Designing a nanobody against cytidine deaminase

Target, cytidine deaminase from a Nitrospirota bacterium: MSELLVLIKAAQEALGFSQPRYSNFSVGVAVQTESGRVYKGSNFENPSLMMSLCAEKVAILKALSEVKEDIKKILILSQEDEYCYPCGSCRQFIYEFCPQAEIYLYSSKGIKKYTIEELLPHAFKR

Starting nanobody, numbered sequentially along its chain: QVQLQESGGGLVQPGGSLRLSCAASGSISRILLSGWYRQVPGKERELVATIFGDGEAEFADSARGRFTISRGNAKNTVYLQMNNLKPEDTAVYYCWSLYLRRSGGETWGQGTQVTVSS

Predicted starting complex, target first:
Amino acid sequence: MSELLVLIKAAQEALGFSQPRYSNFSVGVAVQTESGRVYKGSNFENPSLMMSLCAEKVAILKALSEVKEDIKKILILSQEDEYCYPCGSCRQFIYEFCPQAEIYLYSSKGIKKYTIEELLPHAFKR
Amino acid sequence: QVQLQESGGGLVQPGGSLRLSCAASGSISRILLSGWYRQVPGKERELVATIFGDGEAEFADSARGRFTISRGNAKNTVYLQMNNLKPEDTAVYYCWSLYLRRSGGETWGQGTQVTVSS
Repeated sequence: MSELLVLIKAAQEALGFSQPRYSNFSVGVAVQTESGRVYKGSNFENPSLMMSLCAEKVAILKALSEVKEDIKKILILSQEDEYCYPCGSCRQFIYEFCPQAEIYLYSSKGIKKYTIEELLPHAFKR
Repeated sequence: QVQLQESGGGLVQPGGSLRLSCAASGSISRILLSGWYRQVPGKERELVATIFGDGEAEFADSARGRFTISRGNAKNTVYLQMNNLKPEDTAVYYCWSLYLRRSGGETWGQGTQVTVSS
């Protein structure tokens, strides 16, 4: 029926596992592979902010550690009910590992859809 | 806690129309999306229509072209307009919503019977 419905439900479930110990900003992410498999991720914070894990990275790494499929869709939901754009680090991560993915930001006000090229023009390349 | 209450079900002749309403009450705020499911005895509940936060709608193949889904002005009510009803549309119709919460985000109504019979 609706792949977006499935992803929104999964991302909402992921919020419950978030550990935003320092920011109190919970993020839930669902990613979907080519075959329709869904992987969930939430953010986990560390006192050294550089060691914190974004929900996007958690969801993507879970998928890529289990299957050899492209990730086609990434849906991001925040507890604050605002469109939660990936941070620069996560944008570069998506560019590297999921360059073809559609990136969905969802809130009670609706959906926004982006490509990684739209979010990270002139990405770092070697 | 949120409660959903359906209304508008009933008996109608083939070709007729019904409008189902779903009113939400309680601590209502962060509705991510809402929808309607239906269930024929002995079968699984099936999704009929979804309305997203921005008002965009999606429909099951069996409903497309005959049903519409909308929200009331205050967003605490969801409507399912069912036109050109057929006997196979006979079912219990359930309102459903997903809320933005850390746990227990799904809420279901109690159901309202729709019967299409001559």

All structures and effects on binding described here were computed predictions, plausible but never measured.

1. The first trial made p.Gly53Trp in the binder's CDR2, where the glycine backbone hydrogen-bonded to target Tyr106. After this mutation, predicted affinity was lower than for the starting design, which remained the incumbent. Tryptophan lay against target Lys109 and Gly110 and bonded to the Lys109 backbone, but the Tyr106 bond disappeared and binder Asp54 left Gly110. A bulky side chain probably disturbed the close approach that glycine allowed.

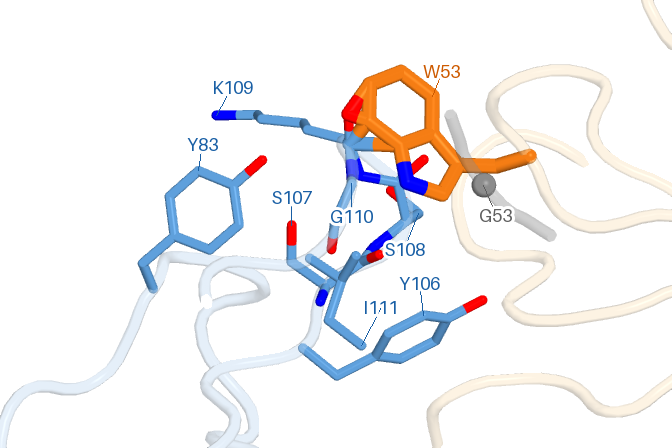
The p.Gly53Trp site, with the old residue in gray, the new one in orange and target residues, including Tyr106, Lys109 and Gly110, in blue. In every panel, a dashed line is a polar contact in that particular model; only those that persist from model to model count as bonds in the text.

2. In CDR3, p.Leu98Tyr replaced a leucine resting on Ile8, Lys9 and Gln12 of a target helix. The mutation was predicted to be strongly detrimental to binding. Tyrosine kept Lys9 and Gln12 but lost Ile8, and binder Leu32 parted from Gln12. This helix face apparently suited a compact aliphatic side chain better than a long, rigid aromatic one.

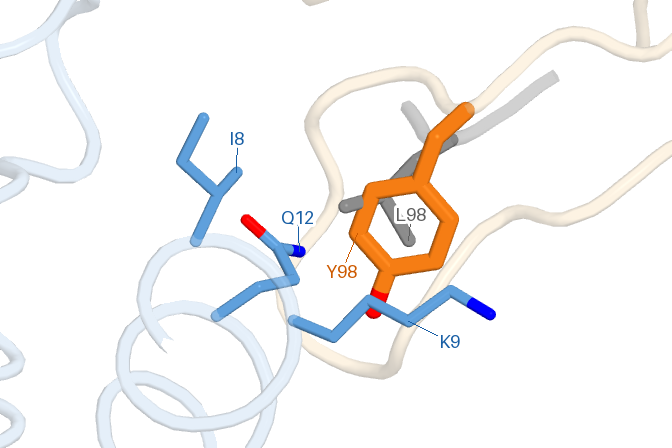
Mutation p.Leu98Tyr beside target Ile8, Lys9 and Gln12.

3. Next came p.Leu32Ile + p.Glu58Asp. Leu32 in CDR1 nestled among target Ile8, Gln12, Leu77 and Tyr106, while Glu58 in CDR2 grazed Met1 and Ser2. The prediction placed the pair far below the incumbent. Isoleucine held target Tyr106 and reached Ser108 but lost leucine's other partners; aspartate touched Met1 and bonded to the Ser2 backbone. Branching nearer the backbone may have spoiled the fit at position 32, although neither mutation was tested alone.

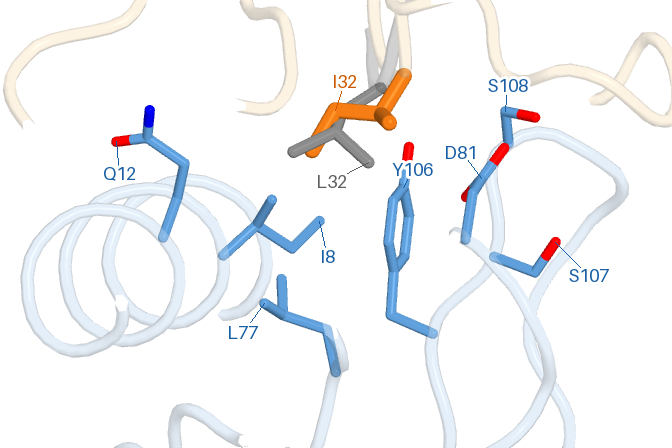
Mutation p.Leu32Ile among target Ile8, Gln12, Leu77, Tyr106 and Ser108.

4. The pair p.Phe52Met + p.Glu58Thr changed a CDR2 ring lying against target Ile8 and Tyr106, along with the glutamate near Met1 and Ser2. In the model, this variant performed about on par with the incumbent and was not kept. Methionine touched target Tyr106 and Ile111, and threonine made no lasting contact. Flexible hydrophobic packing may have compensated for the ring. The bond from binder Gly53 to Tyr106 also vanished, suggesting that it was not essential.

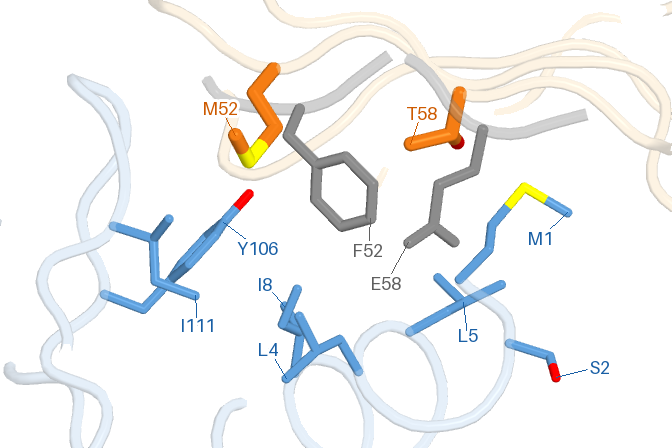
Mutations p.Phe52Met + p.Glu58Thr with target Met1, Ser2, Ile8, Tyr106 and Ile111.

5. Mutation p.Arg102Tyr removed a CDR3 arginine that hydrogen-bonded to target Ser26 and the backbones of Leu15, Gly16 and Ser18. With this change, the nanobody was expected to bind worse. Tyrosine contacted target Gly16 and bonded to Ser26 and Gln79, but the backbone bonds were gone. A rigid ring may have followed this surface less well than a flexible chain.

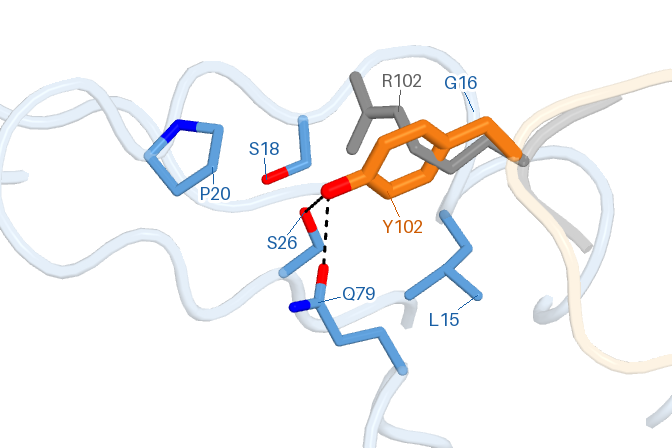
Mutation p.Arg102Tyr near target Leu15, Gly16, Ser18, Ser26 and Gln79.

6. Mutation p.Phe52Trp enlarged the binder's ring against target Ile8 and Tyr106. The variant behaved in the prediction as a severely compromised binder. No reliable arrangement of the complex emerged, so new contacts could not be assigned. The indole was perhaps too wide for the space beside the helix.

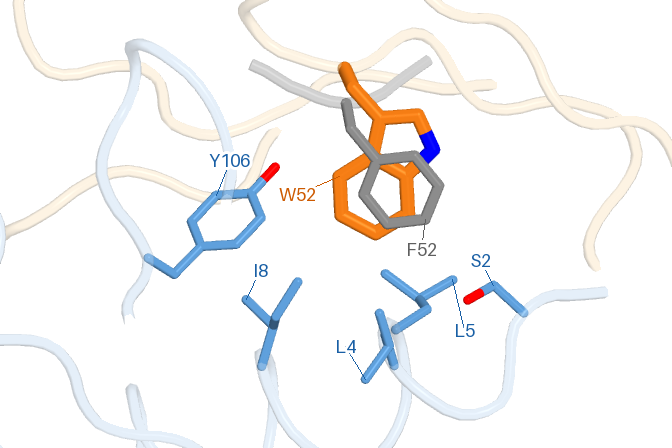
Mutation p.Phe52Trp with target Ser2, Leu4, Leu5, Ile8 and Tyr106.

7. The combination p.Phe52Leu + p.Gly53Lys altered the same phenylalanine and the neighbouring glycine that bonded to target Tyr106. Afterwards, computed affinity was much lower. Leucine retained Tyr106 but not Ile8, lysine met target Ser108 instead of Tyr106, and binder Leu32 lost target Gln12 and Leu77. The disturbance seemed to spread into CDR1, though the two mutations' shares could not be separated.

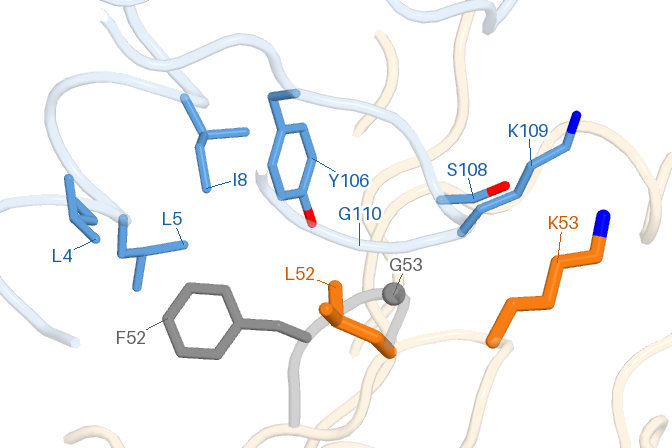
Mutations p.Phe52Leu + p.Gly53Lys beside target Ile8, Tyr106 and Ser108.

8. In p.Phe52Tyr + p.Tyr99Thr, the ring against target Ile8 and Tyr106 changed together with a CDR3 tyrosine that only brushed Gln12. The pair was predicted to benefit binding and became the incumbent. Tyr52 kept the ring's contacts, added target Leu4, and hydrogen-bonded to Ser2 and the Leu5 backbone. The backbone of binder Thr99 bonded to target Gln12. The added hydroxyl at 52 plausibly reached polar partners without widening the ring, but either mutation could have supplied the gain.

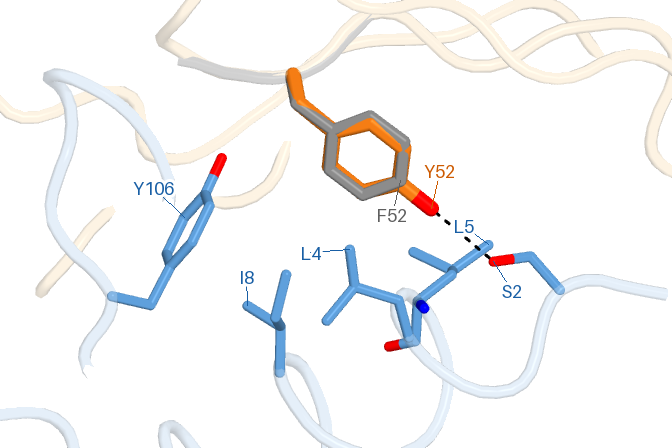
Mutation p.Phe52Tyr with target Ser2, Leu4, Leu5, Ile8 and Tyr106.

9. Mutation p.Asp54Glu lengthened an acidic CDR2 side chain that touched target Gly110. The calculation put it below the incumbent. Glutamate kept Gly110 and also lay against target Lys109, without forming a salt bridge. These contacts did not explain the decline.

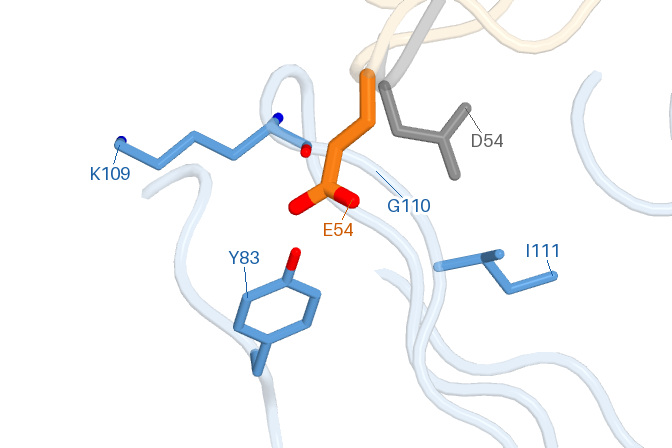
Mutation p.Asp54Glu near target Tyr83, Lys109, Gly110 and Ile111.

10. With p.Gly53Tyr, a ring replaced the binder glycine whose backbone bonded to target Tyr106. The modelled variant performed worse than the incumbent. Tyrosine spread over target Tyr106, Lys109, Gly110 and Ile111, but the backbone bond went, binder Tyr52 lost Tyr106, and binder Asp54 lost Gly110. As with tryptophan, the added bulk seemed to gain contacts at its neighbours' expense.

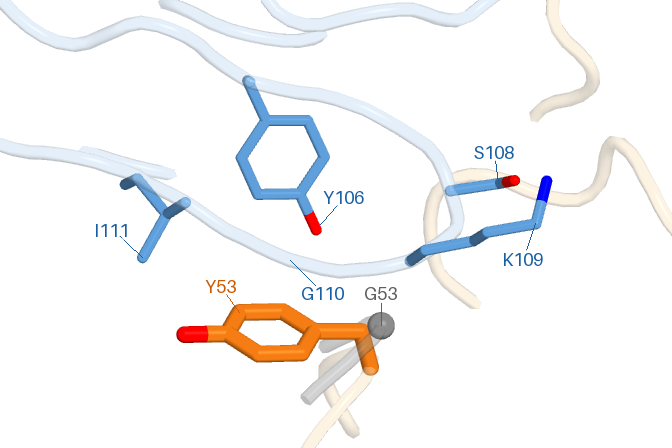
Mutation p.Gly53Tyr beside target Tyr106, Lys109, Gly110 and Ile111.

11. The CDR3 pair p.Arg102Phe + p.Gly105Thr replaced the arginine bonded to target Leu15, Gly16, Ser18 and Ser26, and a glycine just within reach of Gln12. Once these were made, the nanobody was expected to bind far worse. Phenylalanine leaned on target Ser26 and Gln79 without hydrogen bonds, and threonine stayed marginal. Binder Leu32 and Leu98 both lost Gln12. The ring, reduced backbone freedom at 105, or both may have shifted the loops.

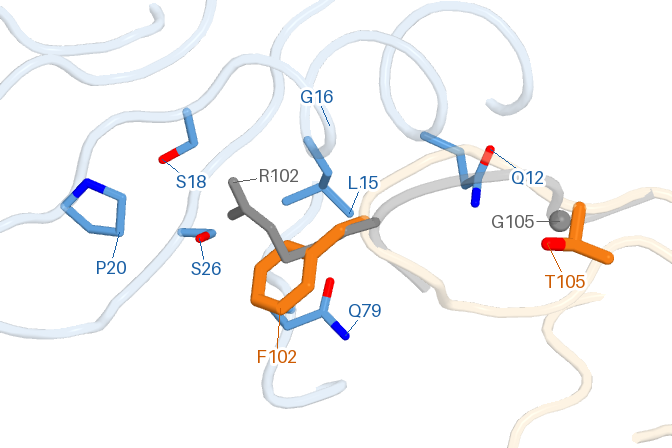
Mutations p.Arg102Phe + p.Gly105Thr with target Gln12, Leu15, Gly16, Ser18, Ser26 and Gln79.

12. Mutation p.Asp54Tyr exchanged the binder aspartate at target Gly110 for an aromatic residue. In the prediction, the variant behaved as roughly equivalent to the incumbent, which stayed. Tyrosine covered target Tyr106, Gly110 and Ile111, while binder Trp96 lost target Lys9 and binder Arg102 lost its bond to Leu15. Gains and losses may have cancelled, and the negative charge appeared dispensable.

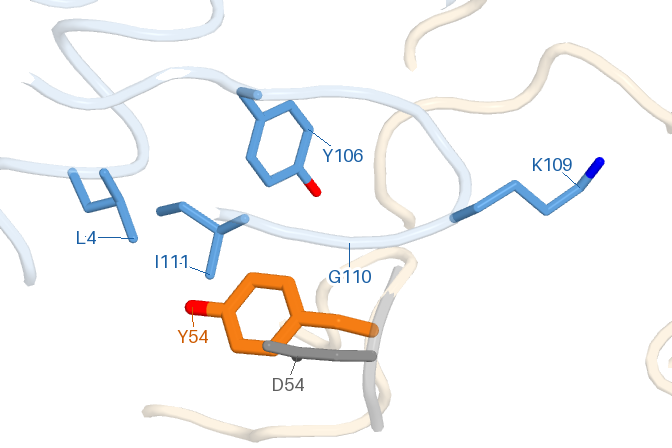
Mutation p.Asp54Tyr near target Tyr106, Lys109, Gly110 and Ile111.

13. In CDR1, p.Leu33Val shortened a side chain that sat on target Leu5 and Ile8. Predicted affinity rose after the mutation, and it was carried into the new incumbent. Valine touched only Leu5. Losing a contact did not itself explain the gain, though a smaller hydrophobic residue might have eased crowding against the helix.

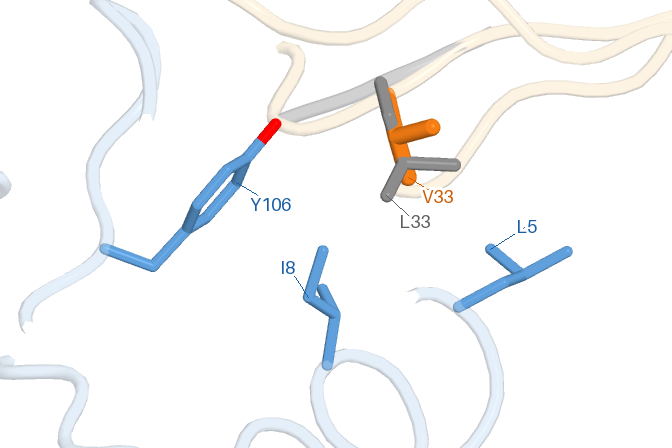
Mutation p.Leu33Val beside target Leu5, Ile8 and Tyr106.

14. Mutation p.Arg102Leu replaced the CDR3 arginine, which by then bonded to target Ser26 and the Ser18 backbone. It was predicted to be about neutral for binding and was not adopted. Leucine rested on target Leu15 instead, while binder framework residue Leu47 lost target Leu5. Hydrophobic contact could apparently stand in for arginine's hydrogen bonds, so their loss alone was unlikely to explain the aromatic results.

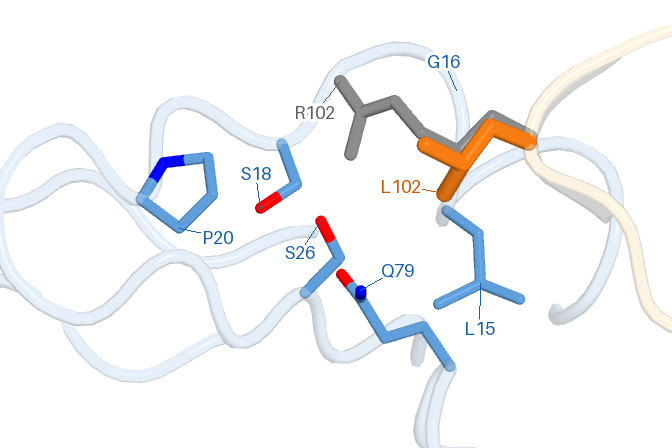
Mutation p.Arg102Leu near target Leu15, Gly16, Ser18 and Ser26.

15. The pair p.Leu100Tyr + p.Arg102His changed a CDR3 leucine lying along target Ser78, Gln79 and Asp81, and the arginine bonded to Ser18 and Ser26. The prediction ranked it below the incumbent. Tyrosine touched target Leu15, Gln79 and Asp81 and bonded to Asp81, but left Ser78; histidine met Gly16 and bonded to its backbone. A ring at 102 may again have fitted poorly, though this trial did not isolate it.

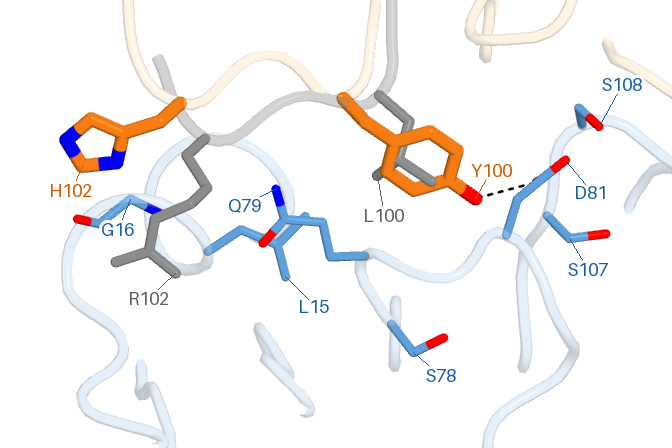
Mutations p.Leu100Tyr + p.Arg102His with target Leu15, Gly16, Ser78, Gln79 and Asp81.

The best design overall carried p.Leu33Val + p.Phe52Tyr + p.Tyr99Thr. It was predicted to bind better than the starting nanobody, and its interface was modelled with confidence.

Final sequence: QVQLQESGGGLVQPGGSLRLSCAASGSISRILVSGWYRQVPGKERELVATIYGDGEAEFADSARGRFTISRGNAKNTVYLQMNNLKPEDTAVYYCWSLTLRRSGGETWGQGTQVTVSS

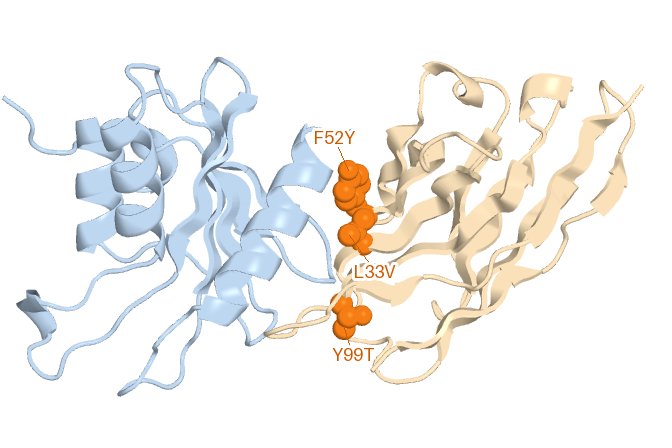
The whole final complex, with the target in pale blue, the binder in pale orange and side chains that differ from the start as orange spheres.

The predictions favoured a closely fitted hydrophobic centre over target Leu5, Ile8, Leu77 and Tyr106. On the binder, this meant leucines at 32 and 98, the smaller valine at 33, and tyrosine at 52, introduced together with threonine at 99. Binder Trp96 lay on the helix and Glu106 formed a salt bridge with target Lys9, though neither was varied. Around this centre, the predictions favoured keeping binder Gly53 and Leu100, and accepted aspartate or tyrosine at 54 and arginine or leucine at 102.

They disfavoured bulky residues at binder position 53, tryptophan at 52, tyrosine at 98, glutamate at 54 and every variant with a ring at 102. Isoleucine at 32 and leucine at 52 were also suspect, although each was tried only in a pair. In these models, preserving the fit of neighbouring residues generally seemed to matter more than adding contacts with a larger side chain.